The target was the SRCR domain of rat galectin-3-binding protein.

Target sequence: MRLVNGASASEGRVEIFYRGRWGTVCDNLWNLLDAHVVCRALGYENATQALSRAAFGPGKGPIMLDEVECTGNESSLANCSSLGWMVSHCGHEKDAGVVCS

Starting nanobody, numbered sequentially rather than by an antibody scheme: EVQLVESGGGLVQAGGSLRLFCAASGFTFSSYIMAWLRQAPGKRREWVALINTEGSTRYADSVKDRFTISRDNAKNTVSLQMNSLKPEDTAIYFCARPGTPDDELWGQGTQVTVSS

Modelled complex:
């Protein structure tokens, strides 16, 4: 998992490596709890913002996760509820992002 | 109460300039990325510019080198300087504290009309 196209390492588009490819997360149901899981998995304390609509620009590759619903305590996004891997109708104009602190 | 209030819109001739202002209140402004978006008639809202808490900026390709976003954390304001305006820049411009649909903040918008 990585943050891409931010002004610093602590912010950016969320990208996930799965089955040999990098892909993105759709912003459906994206919220601050999901962002906390991302930021903590990357070694930050918490998130300050969960961003939608490709605020950090559109990515490429498959939409890896959609309708992510974390409780906020998961060790990674993979452990959160979602539609399942690579199940999405989204385009990259809906790529999710985070701002970590 | 949390608010974003835009101003500075208007009618301008192609090639002209405008400066938009956004006043923020009710939250810790300096801790958040701020943005300008716009919506032209019959089109969906698009990103124009973002500015992070340290002042670093991002722009849509269509406005790069013509528009400048800036912020003043002491006054809780975000500005958008728009130069070399084109008719395709005609839109309602929104100041935003970006988020998800559940927590994003929007102003009411300010109309910018660029005549040919």
């Amino acid at each position: 998992m990585r943050l891409v196209n931010g002004a610093s390492a602590s912010e950016g588009r969320v990208e996930i490596f799965y089955r040999g490819r990098w892909g993105t997360v759709c912003d459906n149901l994206w919220n601050l709890l999901d962002a906390h899981v991302v930021c903590r998995a990357l070694g930050y304390e918490n998130a300050t913002q969960a961003l939608s609509r490709a605020a950090f620009g559109p990515g490429k590759g498959p939409i890896m996760l959609d309708e992510v619903e974390c409780t906020g305590n998961e060790s990674s996004l993979a452990n959160c509820s979602s539609l399942g891997w690579m199940v999405s109708h989204c385009g990259h104009e809906k790529d999710a992002g985070v701002v970590c602190s | 109460e949390v608010q974003l209030v835009e101003s500075g819109g208007g009618l301008v001739q192609a090639g002209g300039s405008l400066r938009l202002f956004c006043a923020a209140s009710g939250f810790t402004f300096s801790s958040y990325i701020m943005a300008w978006l716009r919506q032209a008639p019959g089109k969906r809202r698009e990103w124009v510019a973002l500015i992070n808490t340290e002042g670093s900026t991002r722009y849509a390709d269509s406005v790069k080198d013509r528009f400048t976003i800036s912020r003043d954390n002491a006054k809780n304001t975000v500005s958008l300087q728009m130069n070399s305006l084109k008719p395709e820049d005609t839109a309602i411009y929104f100041c935003a504290r970006p988020g998800t649909p559940d927590d994003e903040l929007w102003g009411q918008g300010t109309q910018v009309t660029v005549s040919s």

Every structure and binding outcome reported here was predicted by computation, not measured.

The first mutant combined p.Ile33Tyr in CDR1 with p.Arg58Val in CDR2, and predicted affinity increased. Binder Ile33 had made a backbone hydrogen bond to target Gln49 and packed against Val99. Tyr33 instead hydrogen-bonded to target Glu11 and packed against Glu11, Phe56 and Val99. Val58 gave up the arginine's contacts with target Asn5 and Phe56, only grazing the Asn5–Ala7 loop. Framework Trp47 shifted toward target Phe56. Tyrosine's longer reach may have helped, although neither edit was isolated. This mutant became the incumbent.

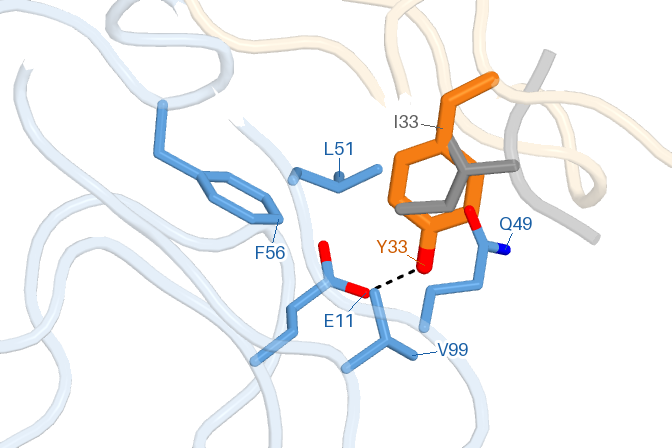
The p.Ile33Tyr edit near target Glu11, Gln49, Phe56 and Val99, with the old side chain gray, the new one orange and target residues blue. Throughout, dashed lines are the polar contacts of just the one model drawn; some don't hold up in repeat predictions, and the text doesn't count them.

With p.Ser31Ala in CDR1, predicted affinity was essentially unchanged. Serine and alanine both only brushed target Gln49, suggesting that the hydroxyl contributed little. The incumbent was retained.

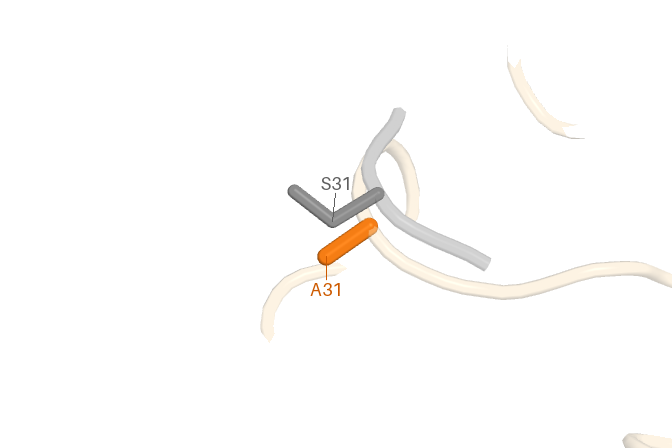
The p.Ser31Ala edit, with no target residue close enough to be drawn.

Pairing p.Tyr33Ser with p.Pro101Ser in CDR3 gave a mutant far inferior by the score. It could not be placed reliably on the target. Serine was probably too short to cover target Phe56 and Val99 as Tyr33 had, while replacing Pro101, which had rested against target Ser52, may have loosened CDR3.

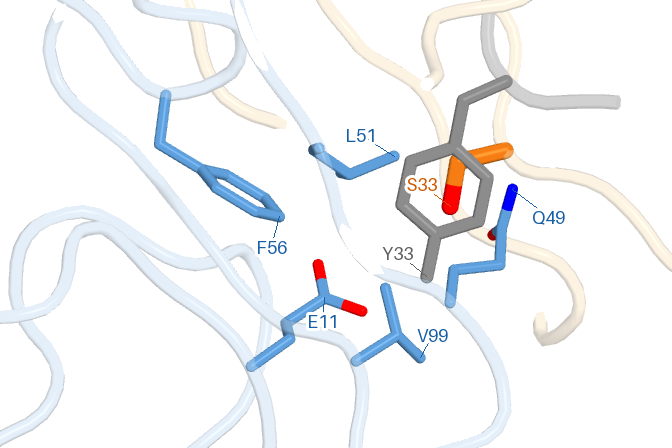
The p.Tyr33Ser edit near target Glu11, Phe56 and Val99.

The edits p.Asn52Asp, p.Pro98Thr and p.Glu104Asp sharply decreased predicted affinity, and the binding mode became uncertain. Binder Asn52 had lain near target Glu11, which could repel an aspartate. In CDR3, Pro98 had packed against target Ala55, and Glu104 had formed a hydrogen bond to Ser52 and a salt bridge with Arg53 that a shorter acid might not maintain.

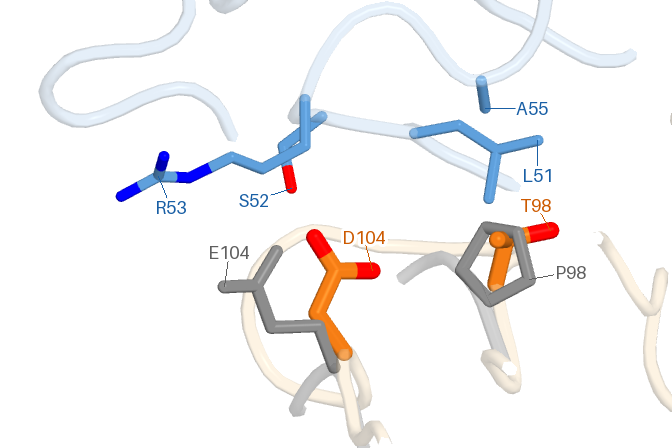
The p.Glu104Asp and p.Pro98Thr edits near target Ser52, Arg53 and Ala55, with the mutant laid onto the incumbent's pose.

A mutant carrying p.Tyr33Leu, p.Leu50Glu and p.Gly99Leu was markedly inferior by the score. No dependable complex emerged. Besides removing the hydroxyl of Tyr33, it introduced a charge where binder Leu50 had met the nonpolar target residues Ala55 and Phe56. It also added bulk at Gly99, whose backbone had hydrogen-bonded to target Ser52. The individual effects could not be separated.

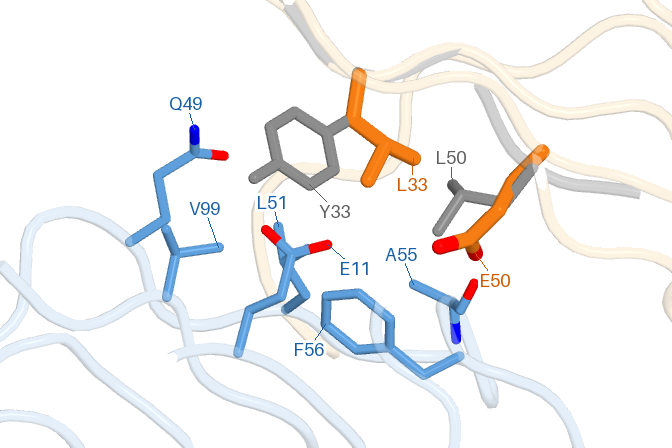
The p.Tyr33Leu and p.Leu50Glu edits near target Glu11, Ala55, Phe56 and Val99, with the mutant laid onto the incumbent's pose.

On its own, p.Tyr33Gln caused a large decrease in predicted affinity. The pose was no longer well defined. Although glutamine could in principle donate a hydrogen bond to target Glu11, its polar amide was presumably a poor partner for Phe56 and Val99.

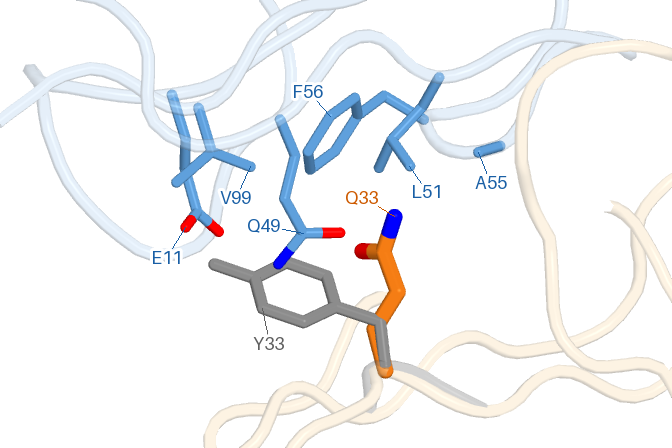
The p.Tyr33Gln edit near target Glu11, Phe56 and Val99, with the mutant laid onto the incumbent's pose.

Predicted affinity fell steeply when p.Pro98Trp, p.Gly99His and p.Thr100Tyr were combined in CDR3. In the incumbent, binder Gly99 and Thr100 had paired backbone to backbone with target Ser52 and Ala50, respectively. Such pairing requires close approach, which the bulky rings may have prevented, and no credible pose was found.

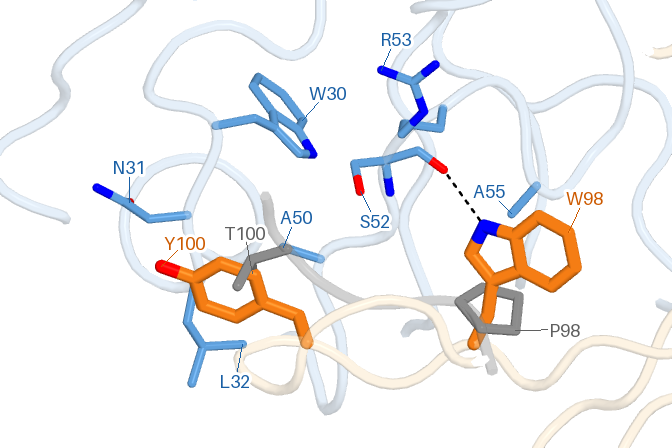
The p.Thr100Tyr and p.Pro98Trp edits near target Trp30, Ala50, Ser52 and Ala55.

The combination of p.Leu50Ile, p.Thr100Ile and p.Glu104Gly was also far inferior by the score. Its placement was unreliable. Glycine removed the charge that had engaged target Arg53, while the isoleucines altered the side chains that had packed against target Ala55 and Phe56, and against Ala50. Lost charge pairing and poorer fit were both plausible causes.

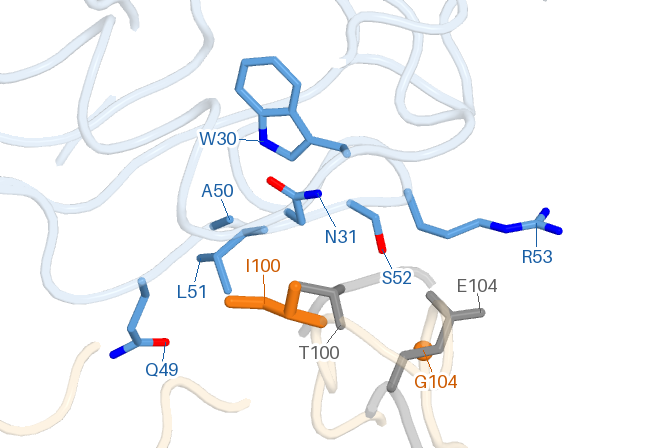
The p.Thr100Ile and p.Glu104Gly edits near target Ala50, Ser52 and Arg53, with the mutant laid onto the incumbent's pose.

The single edit p.Pro98Val decreased predicted affinity. Valine kept the proline's contact with target Ala55 and added Leu51, which binder Tyr33 now also touched, while binder Leu50 lost Ala55. These contacts did not readily explain the decrease. Proline may have mattered more for restraining the CDR3 backbone than for packing.

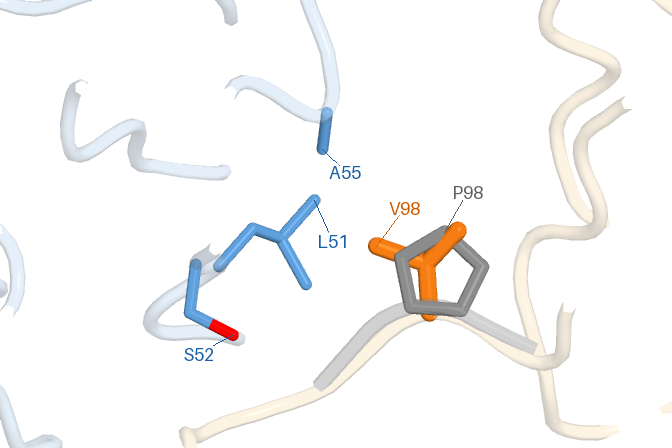
The p.Pro98Val edit near target Leu51, Ser52 and Ala55.

Introducing p.Tyr33Leu, p.Glu54Gly and p.Arg97Lys produced a large increase in predicted affinity. Leu33 gave up target Glu11 but kept Phe56 and Val99 and restored the backbone hydrogen bond to Gln49, against which binder Tyr32 now packed. Position 54 had no stable target contact before or after, and Lys97 merely grazed Gln49. Binder Trp47 moved its hydrogen bonding from the backbone of target Ala55 to that of Arg53 and Ala54, and framework Arg44 lost its salt bridge with target Glu93.

The compact leucine may have let CDR1 settle against the target strand, but no edit could be credited alone. The result suggested that the earlier mutant containing Leu33 had suffered from its accompanying edits. This mutant replaced the incumbent.

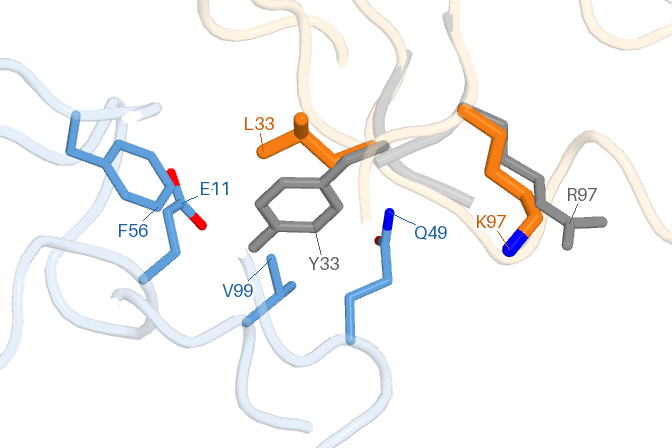
The p.Tyr33Leu and p.Arg97Lys edits near target Glu11, Gln49, Phe56 and Val99, with the earlier binder laid onto the mutant's pose.

With p.Leu33Phe, p.Val58Ile and p.Thr100Asp, predicted affinity dropped substantially. The complex could not be modelled with confidence. The larger side chains may have crowded the sites where Leu33 had met target Phe56 and Val99 and where Val58 had come to rest on Gly6 and Ala7. Aspartate also brought a charge to where Thr100 had packed against target Trp30 and Ala50.

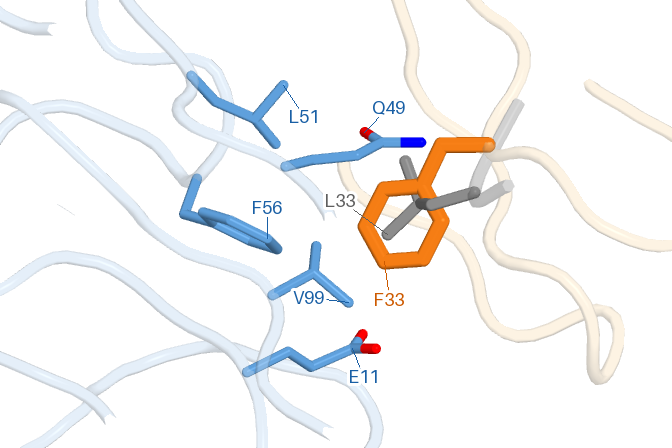
The p.Leu33Phe edit near target Gln49, Phe56 and Val99.

The CDR2 edit p.Thr57Pro was superior by the score. Both residues made only glancing contact with target Ala7, so the effect was probably indirect, perhaps through stiffening of the loop. Binder Asn52 gained packing against target Glu11. Meanwhile, binder Ser56 lost its packing on target Ala7, Pro98 lost Leu51, and Trp47 lost its hydrogen bond to Ala54. The mutant became the incumbent.

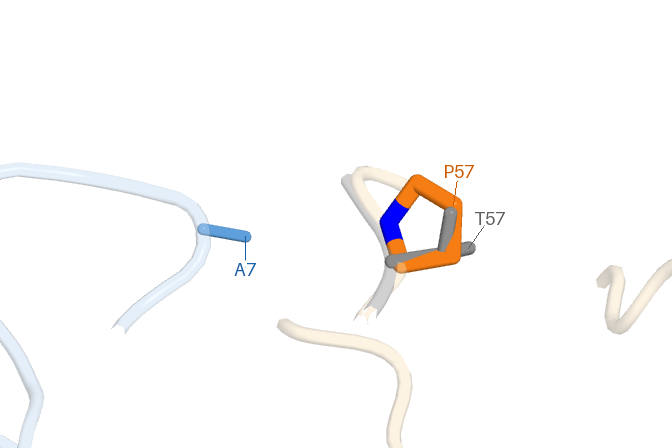
The p.Thr57Pro edit near target Ala7.

A large decrease in predicted affinity followed p.Leu33Ile, p.Asn52His and p.Glu104Phe. No trustworthy pose remained. Phenylalanine could not reproduce the salt bridge from binder Glu104 to target Arg53, and histidine may have disturbed the hydrogen bond from Asn52 to target Glu11. Ile33 had been compatible with a defined interface in the starting design, making it a less likely cause.

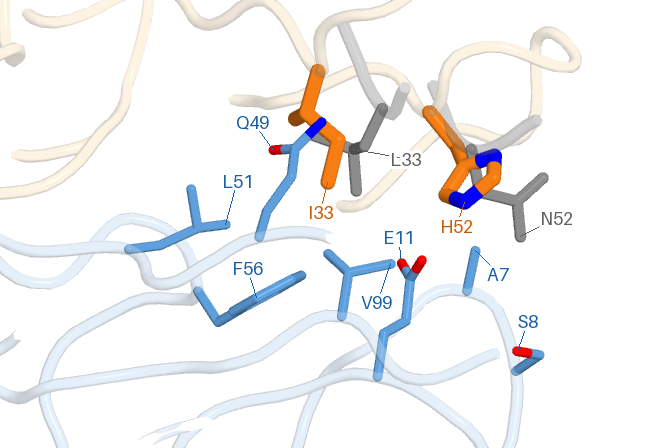
The p.Asn52His and p.Leu33Ile edits near target Glu11, Gln49, Phe56 and Val99.

The mutant with p.Tyr32Arg, p.Leu33Asn and p.Pro57Glu was much inferior by the score. Its orientation was unresolved. It replaced the ring that had packed against target Gln49, put a polar amide at the position facing Phe56 and Val99, and removed the proline just gained. Any of these could have contributed.

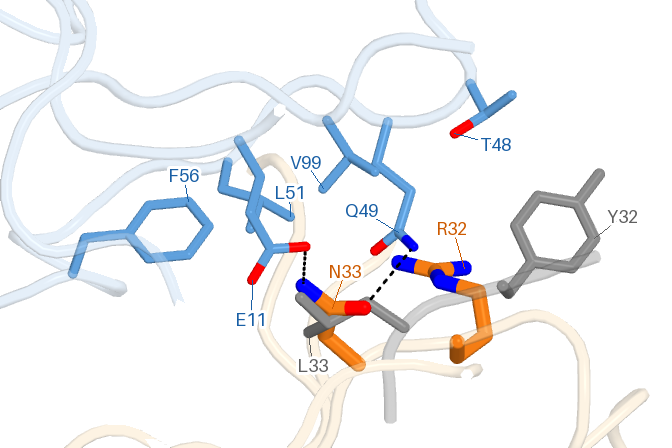
The p.Leu33Asn and p.Tyr32Arg edits near target Gln49, Phe56 and Val99.

Together in CDR2, p.Asn52Gln, p.Ser56Gly and p.Val58Gly strongly decreased predicted affinity and left the pose in doubt. The longer amide may have misaligned the hydrogen bond to target Glu11. Binder Ser56 had hardly touched the target, but Gly58 removed the side chain that had covered target Gly6 and Ala7, and both glycines probably made the loop more flexible.

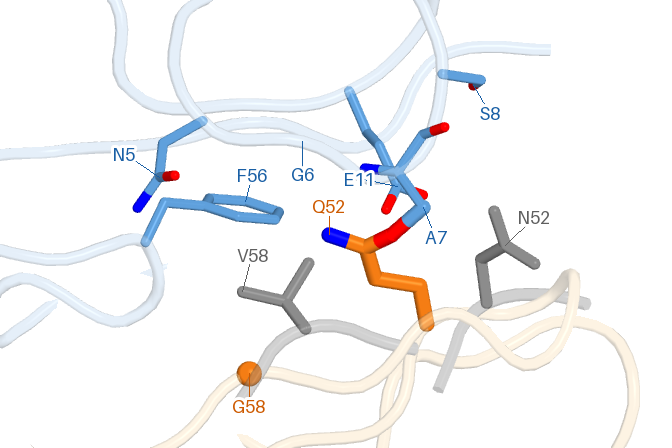
The p.Asn52Gln and p.Val58Gly edits near target Gly6, Ala7 and Glu11.

For p.Tyr32Phe, p.Pro98Ser and p.Thr100Tyr, predicted affinity was again far lower. No convincing placement was obtained. Phenylalanine preserved the ring that had met target Gln49, so the CDR3 edits were likelier causes. Serine removed the rigidity of Pro98, whose backbone had hydrogen-bonded to Gln49, and tyrosine may have been too large for the site beside target Trp30 and Ala50.

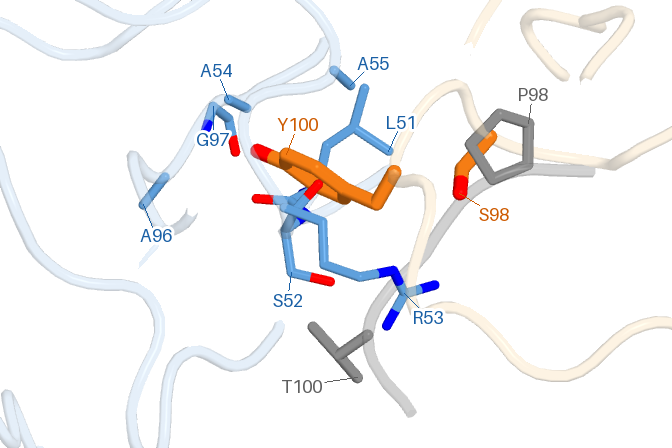
The p.Thr100Tyr and p.Pro98Ser edits near target Leu51, Ser52, Arg53 and Ala55, with the mutant laid onto the incumbent's pose.

The best design overall was the incumbent established by p.Thr57Pro. Relative to the start, it carried p.Ile33Leu, p.Glu54Gly, p.Thr57Pro, p.Arg58Val and p.Arg97Lys. It was far superior to the start by the score, and its interface was predicted with confidence.

Final sequence: EVQLVESGGGLVQAGGSLRLFCAASGFTFSSYLMAWLRQAPGKRREWVALINTGGSPVYADSVKDRFTISRDNAKNTVSLQMNSLKPEDTAIYFCAKPGTPDDELWGQGTQVTVSS

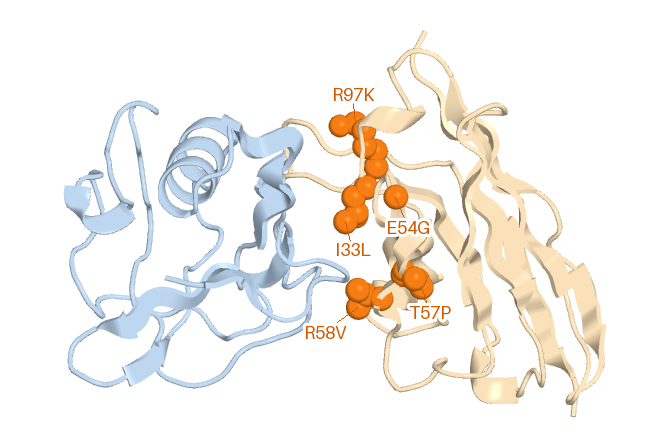
The whole final complex, with the target pale blue, the binder pale orange and side chains that differ from the start as orange spheres.

The predictions favored a binder whose backbone lay closely along target Gln49–Ser52, with binder Pro98, Gly99 and Thr100 supplying hydrogen bonds. This stretch appeared to need a rigid residue, a glycine and a small uncharged residue, in that order, although only proline was tested in isolation. Target Phe56 and Val99 were best served by a hydrophobic side chain at binder position 33, leucine in the best design, with Leu50 also covering Phe56. Around this core, the favored arrangement placed binder Tyr32 against target Gln49, Trp47 along Arg53–Ala55, Val58 on Gly6 and Ala7, the short amide of Asn52 at Glu11 and the acid of Glu104 at Arg53. Proline at binder position 57 helped despite minimal contact.

The predictions disfavored small or polar aliphatic side chains at binder position 33 and replacement of Pro98. On the weaker evidence of combined edits, they also argued against bulk at positions 99 and 100, charge at positions 50 and 100, and changes to Asn52 or Glu104.